The starting design is a nanobody modelled against a DUF5085 family protein from Ruminococcus. Both chains are numbered sequentially, without an antibody numbering scheme.

Target: MQITEHQSIHIDNLISYNTNIRYSDILKLTHYISDNIKVLDLTQKDKIIFSEKNHLPDDTVNVNILIPVNEIIPKCEEFDYRPVFHLDNAVIIRHEGNWTEIHNTETVLHEFIENNNFKTVTSSYYIVVRNGNSNSEDCIIDICIGVEAQSHR

Starting nanobody: QVQLVESGGGVVQPGRSLRLSCAASGSLSSFKKVGWYRQAPGKQRELVASIIVELDVKNYADSVKGRFTISRDNSKNTMYLQMNSLKPEDTAVYYCYASKIIFPIPSLSGDYAYWGQGTQVTVSS

A model of the two together, with the target as the first chain:
């Protein structure tokens, strides 16, 4: 697995959605959202991003899902507006395969961070490059963590 | 077309419970989001609870979290709102709704959503 450093991510104009969901269903939900945004006169302009807030009983997690869109959507019901998503000095690892194995890939990223003495400034963000099939197999997810600028190169 | 009919409203004292039902004349499985709104006199209609049908993802307004529970019975084509620990500020007409979209963008929701006629809930001493 290849890890990239010094990445900056900047995305304007996102819909923010917060909910509780079974961990195994996260990619199904992101896929469902992507499909349903097409019904509106609204264009998803970049990849969906999600982050995990809390783990809850019964393999349930509190997640925040960010959907980059081409228009400003004011707060309405369970959907909110986020003007910008920004990561500085991100370290990134690409997960390819089954969603159920994502923790193995994230462990490699955390070990890289520790071994290189990076100081994290964000939690993990997951960028959905490819959702995979109905069982969340054959997905591509970029795992991104913001770190402090390093003095040694 | 789908018809939605609410029942279970009434007058209750603070601290008591009510259970609202919403029966659908057609298949609720053809909708993307279902739920409950309420409207008190002189106020705008507000979301109470919703379900994204495909994944059974539930959301609640902050004012009702921990007191209200939304549920469905697919075999009866019915959804429910269990309302516990009722307060005077819960007094409103309660509407069930079903929508073919999950995003409540106002310019589109009128063409994609079906509403019940409403049932009155009054919480008073």
């Amino acid at each position: 697995m290849q890890i990239t450093e010094h990445q900056s991510i900047h995305i304007d104009n996102l819909i923010s959605y917060n909910t509780n969901i079974r961990y195994s269903d996260i990619l199904k939900l992101t896929h469902y959202i992507s499909d349903n945004i097409k019904v509106l006169d609204l264009t998803q302009k970049d990849k969906i991003i999600f982050s995990e807030k809390n783990h809850l009983p019964d393999d349930t997690v509190n997640v925040n899902i960010l959907i980059p869109v081409n228009e400003i959507i004011p707060k309405c019901e369970e959907f909110d507006y986020r003007p910008v998503f920004h990561l500085d000095n991100a370290v990134i690892i690409r997960h390819e395969g089954n969603w159920t194995e994502i923790h193995n890939t994230e462990t490699v990223l955390h070990e890289f961070i520790e071994n290189n003495n990076f100081k994290t400034v964000t939690s993990s963000y997951y960028i959905v490059v490819r959702n995979g099939n109905s069982n969340s197999e054959d997905c591509i997810i970029d795992i991104c963590i913001g770190v402090e600028a390093q003095s040694h190169r | 077309q789908v018809q939605l009919v609410e029942s279970g409203g009434g007058v209750v004292q603070p601290g008591r419970s009510l259970r609202l039902s919403c029966a659908a004349s057609g298949s609720l499985s053809s909708f993307k989001k279902v739920g409950w709104y309420r409207q008190a006199p002189g106020k705008q209609r507000e979301l109470v609870a919703s379900i994204i049908v495909e994944l059974d993802v539930k959301n609640y307004a902050d004012s009702v979290k921990g007191r209200f529970t939304i549920s469905r019975d697919n075999s009866k084509n019915t959804m429910y709102l269990q309302m516990n620990s009722l307060k005077p500020e819960d007094t409103a007409v309660y509407y069930c709704y079903a929508s073919k979209i999950i995003f409540p963008i106002p310019s589109l929701s009128g063409d994609y959503a079906y509403w019940g006629q409403g049932t009155q809930v009054t919480v008073s001493s």

The binder's CDR2 lies across the target's strand residues Y17, T19 and I21 and helical K28, L29 and Y32. CDR3 covers target I33, N36 and L40 and reaches the loop from C76 to F79, where binder K33 forms salt bridges with E77 and E78.

All structures and binding effects here are computed, not measured. Each trial is made from, and compared with, the reference: the best design so far.

## Trial 1: CDR3

I105->V leaves predicted binding about the same. Isoleucine rests on target L40 and L42, while the shorter valine keeps only L40, so the L42 contact seems dispensable here. The starting design remains the reference.

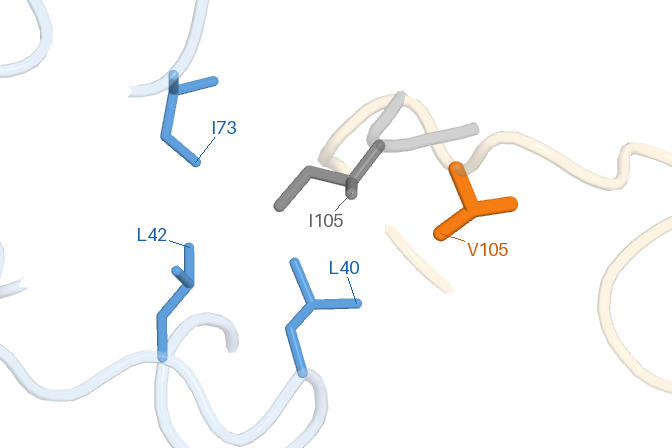
I105->V beside target L40, L42 and I73, with the old side chain gray, the new one orange and target residues blue. Here and below, any dashes link polar atoms that lie close in one sampled model; a bond that most other predictions lack is treated as absent in the text.

## Trial 2: CDR2 and CDR3

L55->E + V57->M + I105->T makes predicted binding far weaker. The original residues cover target K28 and L29, T19 and I21, and L40 and L42, respectively; the variant cannot be placed reliably. Adding charge and polarity to largely hydrophobic contacts may be costly, but no single mutation can be blamed.

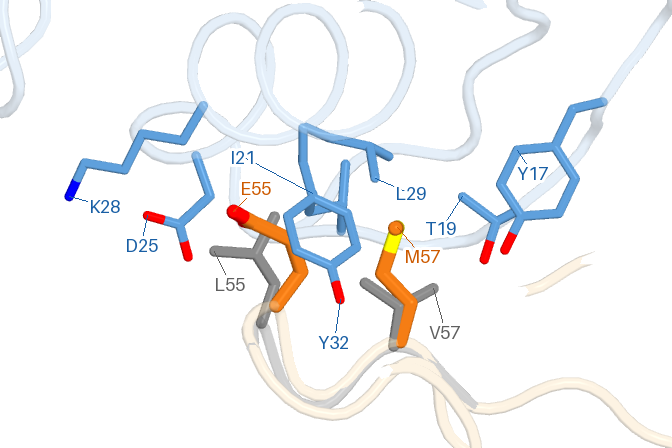
V57->M and L55->E near target T19, I21, K28 and L29, with the variant laid onto the earlier pose.

## Trial 3: CDR2

With I52->F, predicted binding is far weaker. Isoleucine sits against target Y17 and Y32, and the phenylalanine variant has no dependable pose. A rigid ring may be too bulky for that space.

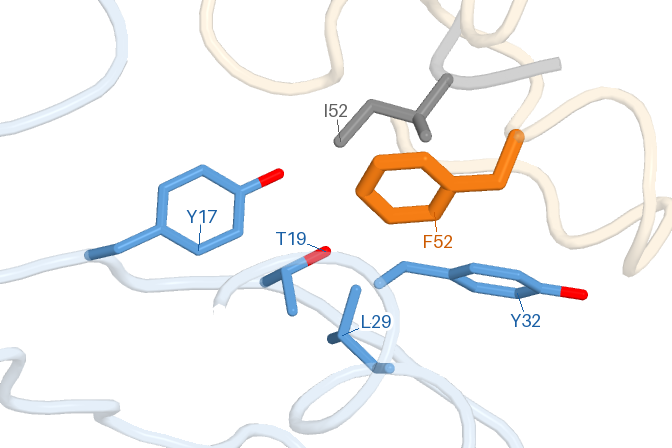
I52->F with target Y17, T19, L29 and Y32.

## Trial 4: CDR3

L108->R gives stronger predicted binding and becomes the reference. Leucine only grazes target L40 and D41. Arginine hydrogen-bonds to their backbones, lies against L40 and L42, and forms a salt bridge with E71. Its long stem and charged tip probably suit this mixed surface, outweighing the hydrogen bonds that binder S50 and N59 lose.

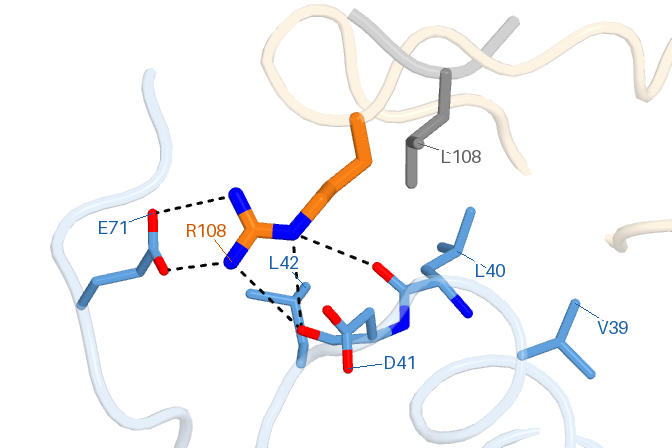
L108->R with target L40, D41, L42 and E71.

## Trial 5: CDR2

Predicted binding is far weaker with V57->R. Valine contacts target I21, whereas arginine leaves the binder's placement uncertain. A long, charged side chain likely fits poorly at this compact hydrophobic contact.

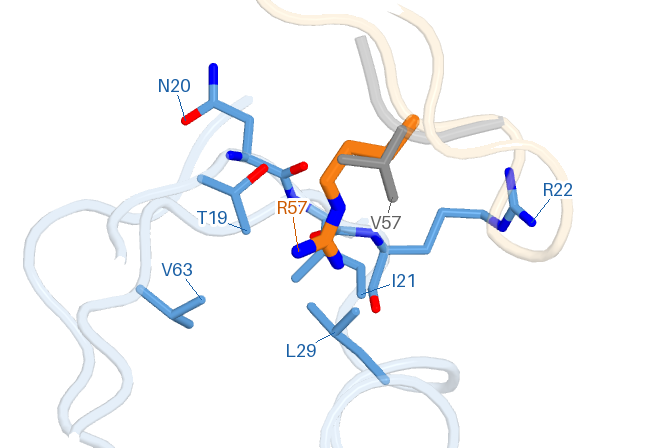
V57->R near target T19, I21 and R22, with the variant laid onto the earlier pose.

## Trial 6: CDR3

I101->L + F103->L + P104->Y strengthens predicted binding, and all three are carried forward. Binder L101 adds target V39 to its contacts with N36 and L40. L103 keeps target I15 and Y17, gives up F79 and gains a backbone hydrogen bond to N36. Y104 only brushes the loop where proline rested on target E78, while binder Y97 gains a hydrogen bond to E78. The loop may settle better overall, but the individual contributions cannot be separated.

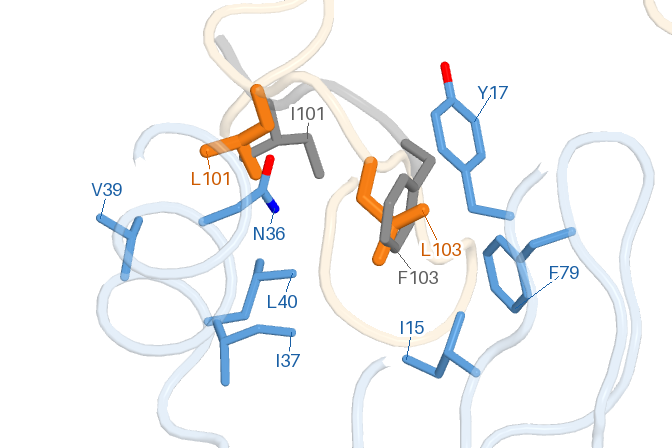
F103->L and I101->L with target I15, Y17, N36, V39, L40 and F79.

## Trial 7: CDR3

P106->G has no clear effect on predicted binding. Proline leans on target C76, and glycine makes no lasting contact. Neither that contact nor the ring's rigidity appears essential, and the reference stands.

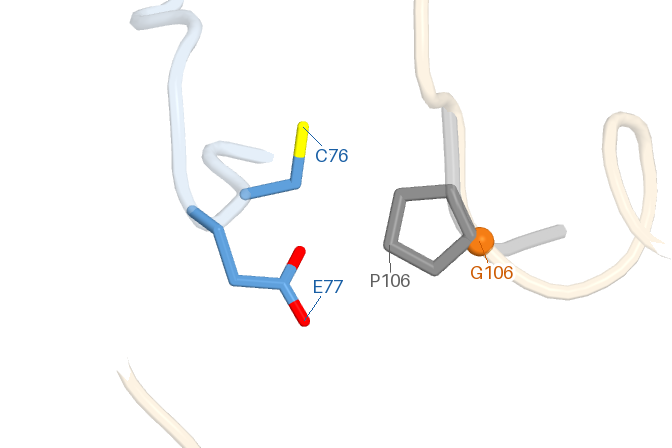
P106->G beside target C76 and E77.

## Trial 8: CDR3

After P106->N, predicted binding is essentially unchanged. Asparagine trades target C76 for glancing contact with L40 and L42, and neighbouring contacts reshuffle. As with glycine, this suggests a tolerant position. The reference keeps proline.

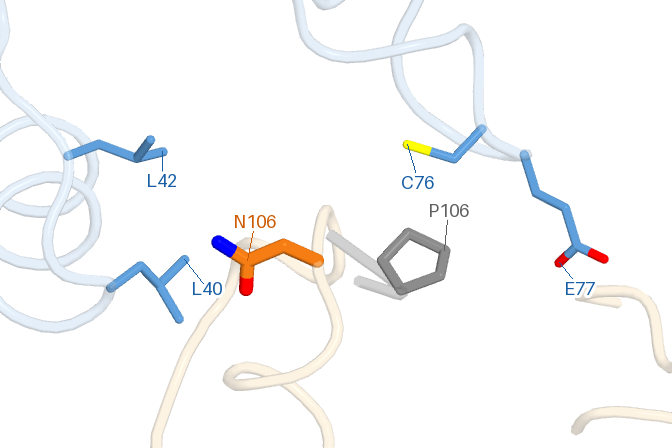
P106->N with target L40, L42, C76 and E77.

## Trial 9: CDR3

Y104->V holds predicted binding level. Both residues only skim target C76, E78 and F79, so the aromatic ring probably contributes little. Tyrosine stays in the reference.

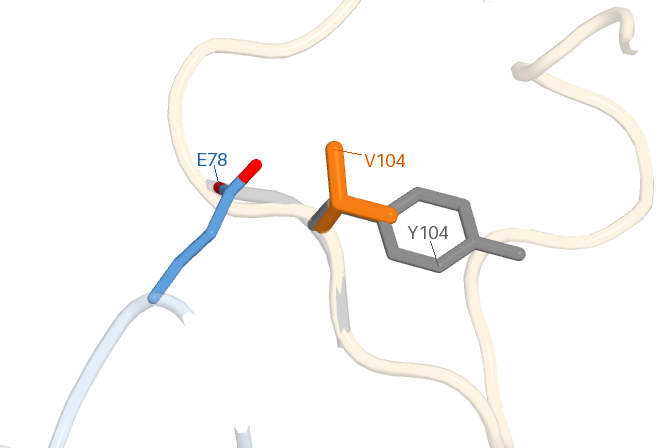
Y104->V beside target E78.

## Trial 10: CDR1

K33->E makes predicted binding stronger and is kept as the new reference. A salt bridge with target E78 gives way to two nearby negative charges, which does not explain the gain. Changes elsewhere may compensate: binder V57 reaches target T19, N59 regains its hydrogen bond to Y17, and I102 contacts I33.

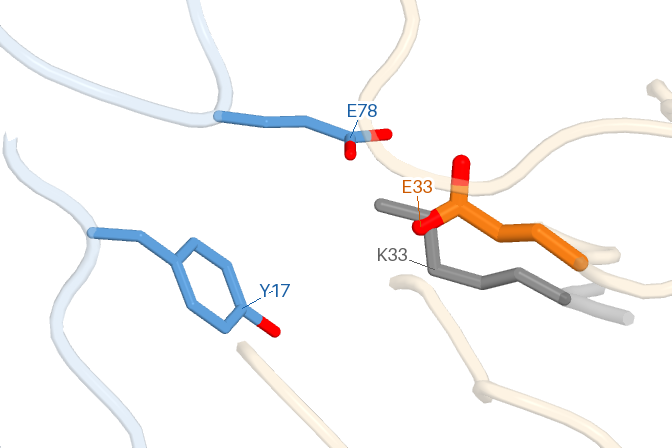
K33->E with target Y17 and E78.

## Trial 11: CDR3

With I102->S, predicted binding becomes far weaker. Isoleucine nestles against target Y32, I33 and N36. Serine preserves the backbone hydrogen bond to N36 but none of the packing, suggesting that hydrophobic bulk against this helix is what matters.

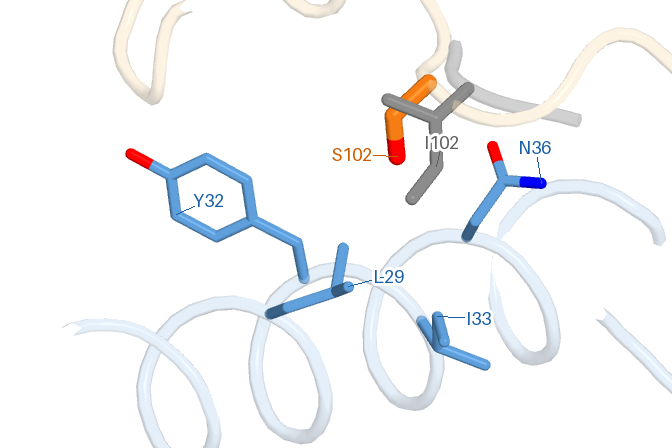
I102->S with target L29, Y32, I33 and N36.

## Trial 12: CDR2

S50->P weakens predicted binding. Serine has only marginal contact with target E78, and proline has none that persists. The cost is probably indirect: proline may distort the binder's strand, and nearby V57 leaves target T19 while N59 loses its hydrogen bond to Y17.

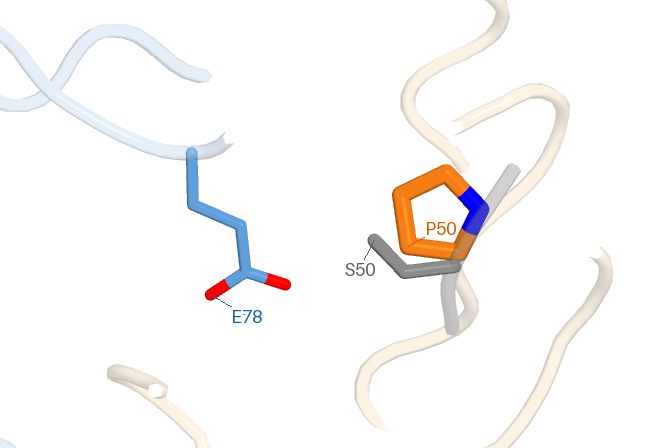
S50->P beside target E78.

## Trial 13: CDR2

Predicted binding is much weaker for L55->W. Leucine fits against target D25, K28, L29 and Y32; tryptophan keeps the first three but exchanges Y32 for I21. The large ring may displace its neighbours, since the V57, N59 and I102 contacts gained in trial 10 all disappear.

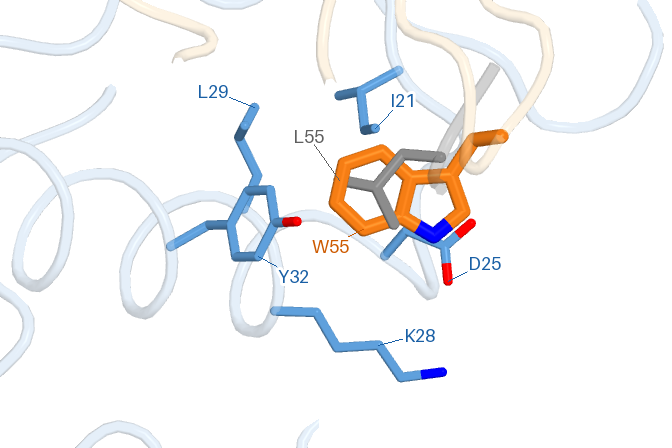
L55->W with target I21, D25, K28, L29 and Y32.

## Trial 14: CDR3

I102->V results in weaker predicted binding. Valine retains target Y32 and I33 and the backbone hydrogen bond to N36, but no longer packs against N36. The penalty is smaller than for serine, consistent with a site that rewards isoleucine's full hydrophobic volume.

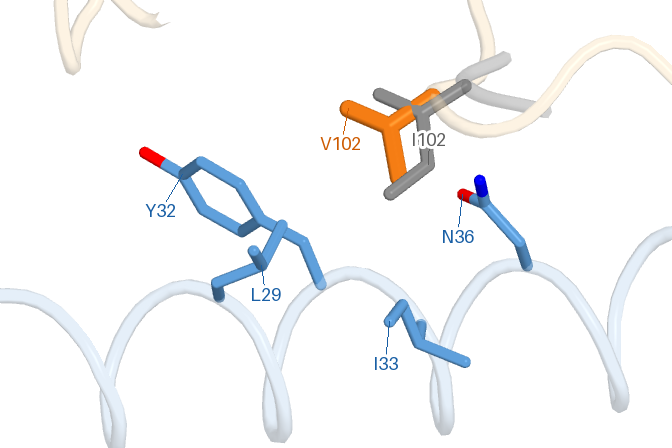
I102->V with target L29, Y32, I33 and N36.

## Trial 15: CDR3

L103->P leaves predicted binding far weaker. Both residues contact target Y17 and I33, but the backbone hydrogen bond that L103 now makes to E78 is lost. Proline lacks an amide hydrogen and restricts the loop's shape, either of which could explain this. Binder Y37 and L47 also lose interactions with target E77.

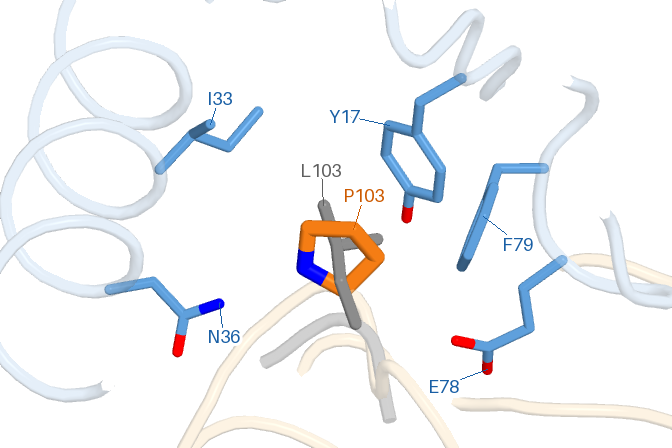
L103->P with target Y17, I33, N36, E78 and F79.

## Trial 16: CDR3

For L101->Q, predicted binding is much weaker. Leucine covers target N36, V39 and L40. Glutamine keeps V39 but turns to K38, hydrogen-bonding to its backbone, and the binder's pose shifts. The new polar contact apparently cannot replace hydrophobic cover of the helix.

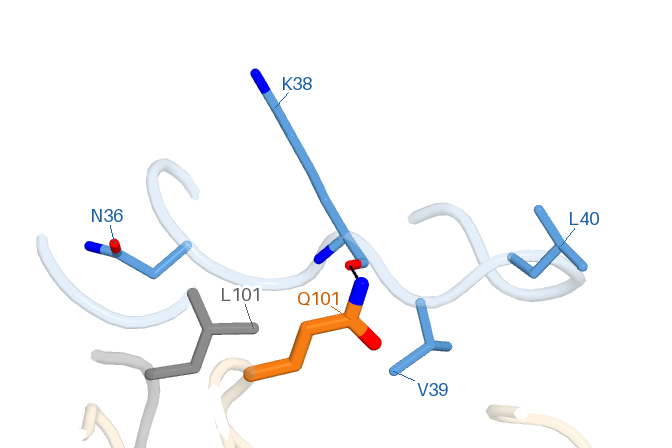
L101->Q with target N36, K38, V39 and L40.

## Trial 17: CDR3

L101->K + Y104->F + R108->S yields far weaker predicted binding. The binder moves, and K101 retains only target L40. F104 lies against target L40, E78 and F79 but lacks the backbone hydrogen bond that Y104 now makes to E78. S108 loses all of arginine's contacts, including the salt bridge with target E71. Earlier trials make positions 101 and 108 the likely causes, though neither is isolated here.

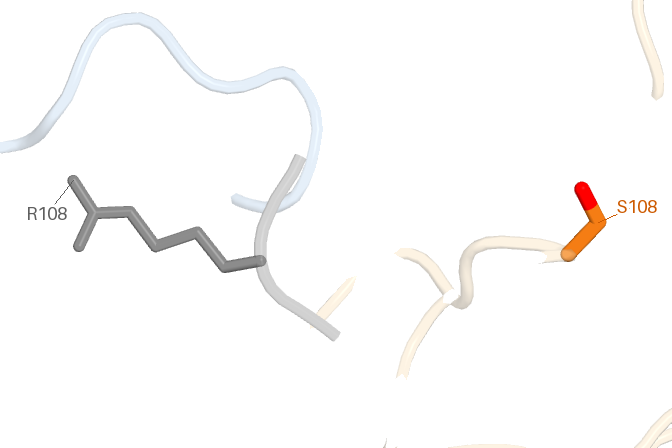
R108->S with the old binder laid onto the new pose and no target residue close enough to be drawn.

## Trial 18: all three CDRs

With E33->R + N59->H + S109->Y, predicted binding is far weaker. Binder R33 restores a salt bridge with target E78. H59 loses asparagine's hydrogen bonds to target Y17 and T19 and only grazes E77. Y109 makes no stable contact, where serine brushed target L40. The lost hydrogen bonds may matter, but the mutations cannot be judged separately.

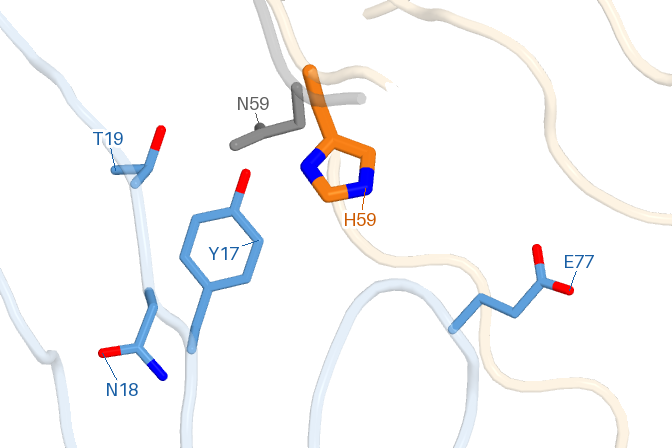
N59->H with target Y17, N18, T19 and E77.

## The resulting design

The best design comes from trial 10 and carries K33->E + I101->L + F103->L + P104->Y + L108->R. Its predicted binding is far stronger than the starting design's, and its interface is modelled with confidence.

Final nanobody: QVQLVESGGGVVQPGRSLRLSCAASGSLSSFKEVGWYRQAPGKQRELVASIIVELDVKNYADSVKGRFTISRDNSKNTMYLQMNSLKPEDTAVYYCYASKLILYIPSRSGDYAYWGQGTQVTVSS

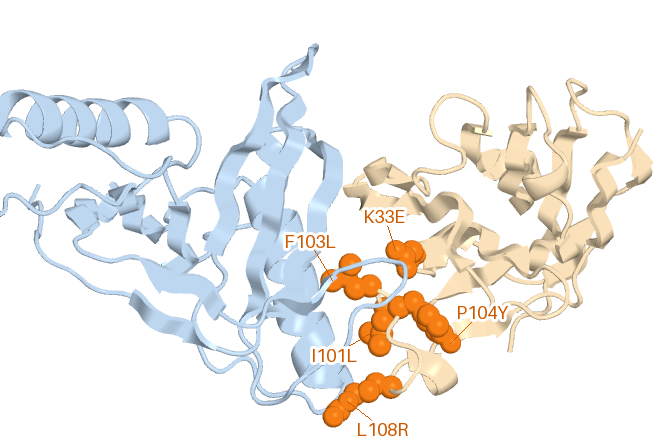
The whole final complex, with the target pale blue, the binder pale orange and side chains that differ from the start as orange spheres.

## What the target wants

The predictions favor closely fitting aliphatic side chains along the target's helical face: binder L55 against L29 and Y32, I102 against Y32, I33 and N36, and L101 against V39 and L40. Binder I52 and V57 are best left as they are, with N59 hydrogen-bonding to target Y17 and T19. At binder position 108, arginine is favored for reaching both the backbone of target L40 and D41 and the charge of E71. Binder position 103 appears to need a hydrophobic residue whose backbone can bond to target E78.

Binder positions 104 to 106 tolerate the single substitutions tried. Opposite charges are not automatically better, since glutamate outperforms lysine at binder position 33 despite target E78. The predictions argue against bulky aromatics at binder positions 52 and 55, arginine at 57, polar residues at 101, smaller ones at 102, and proline at 50 or 103.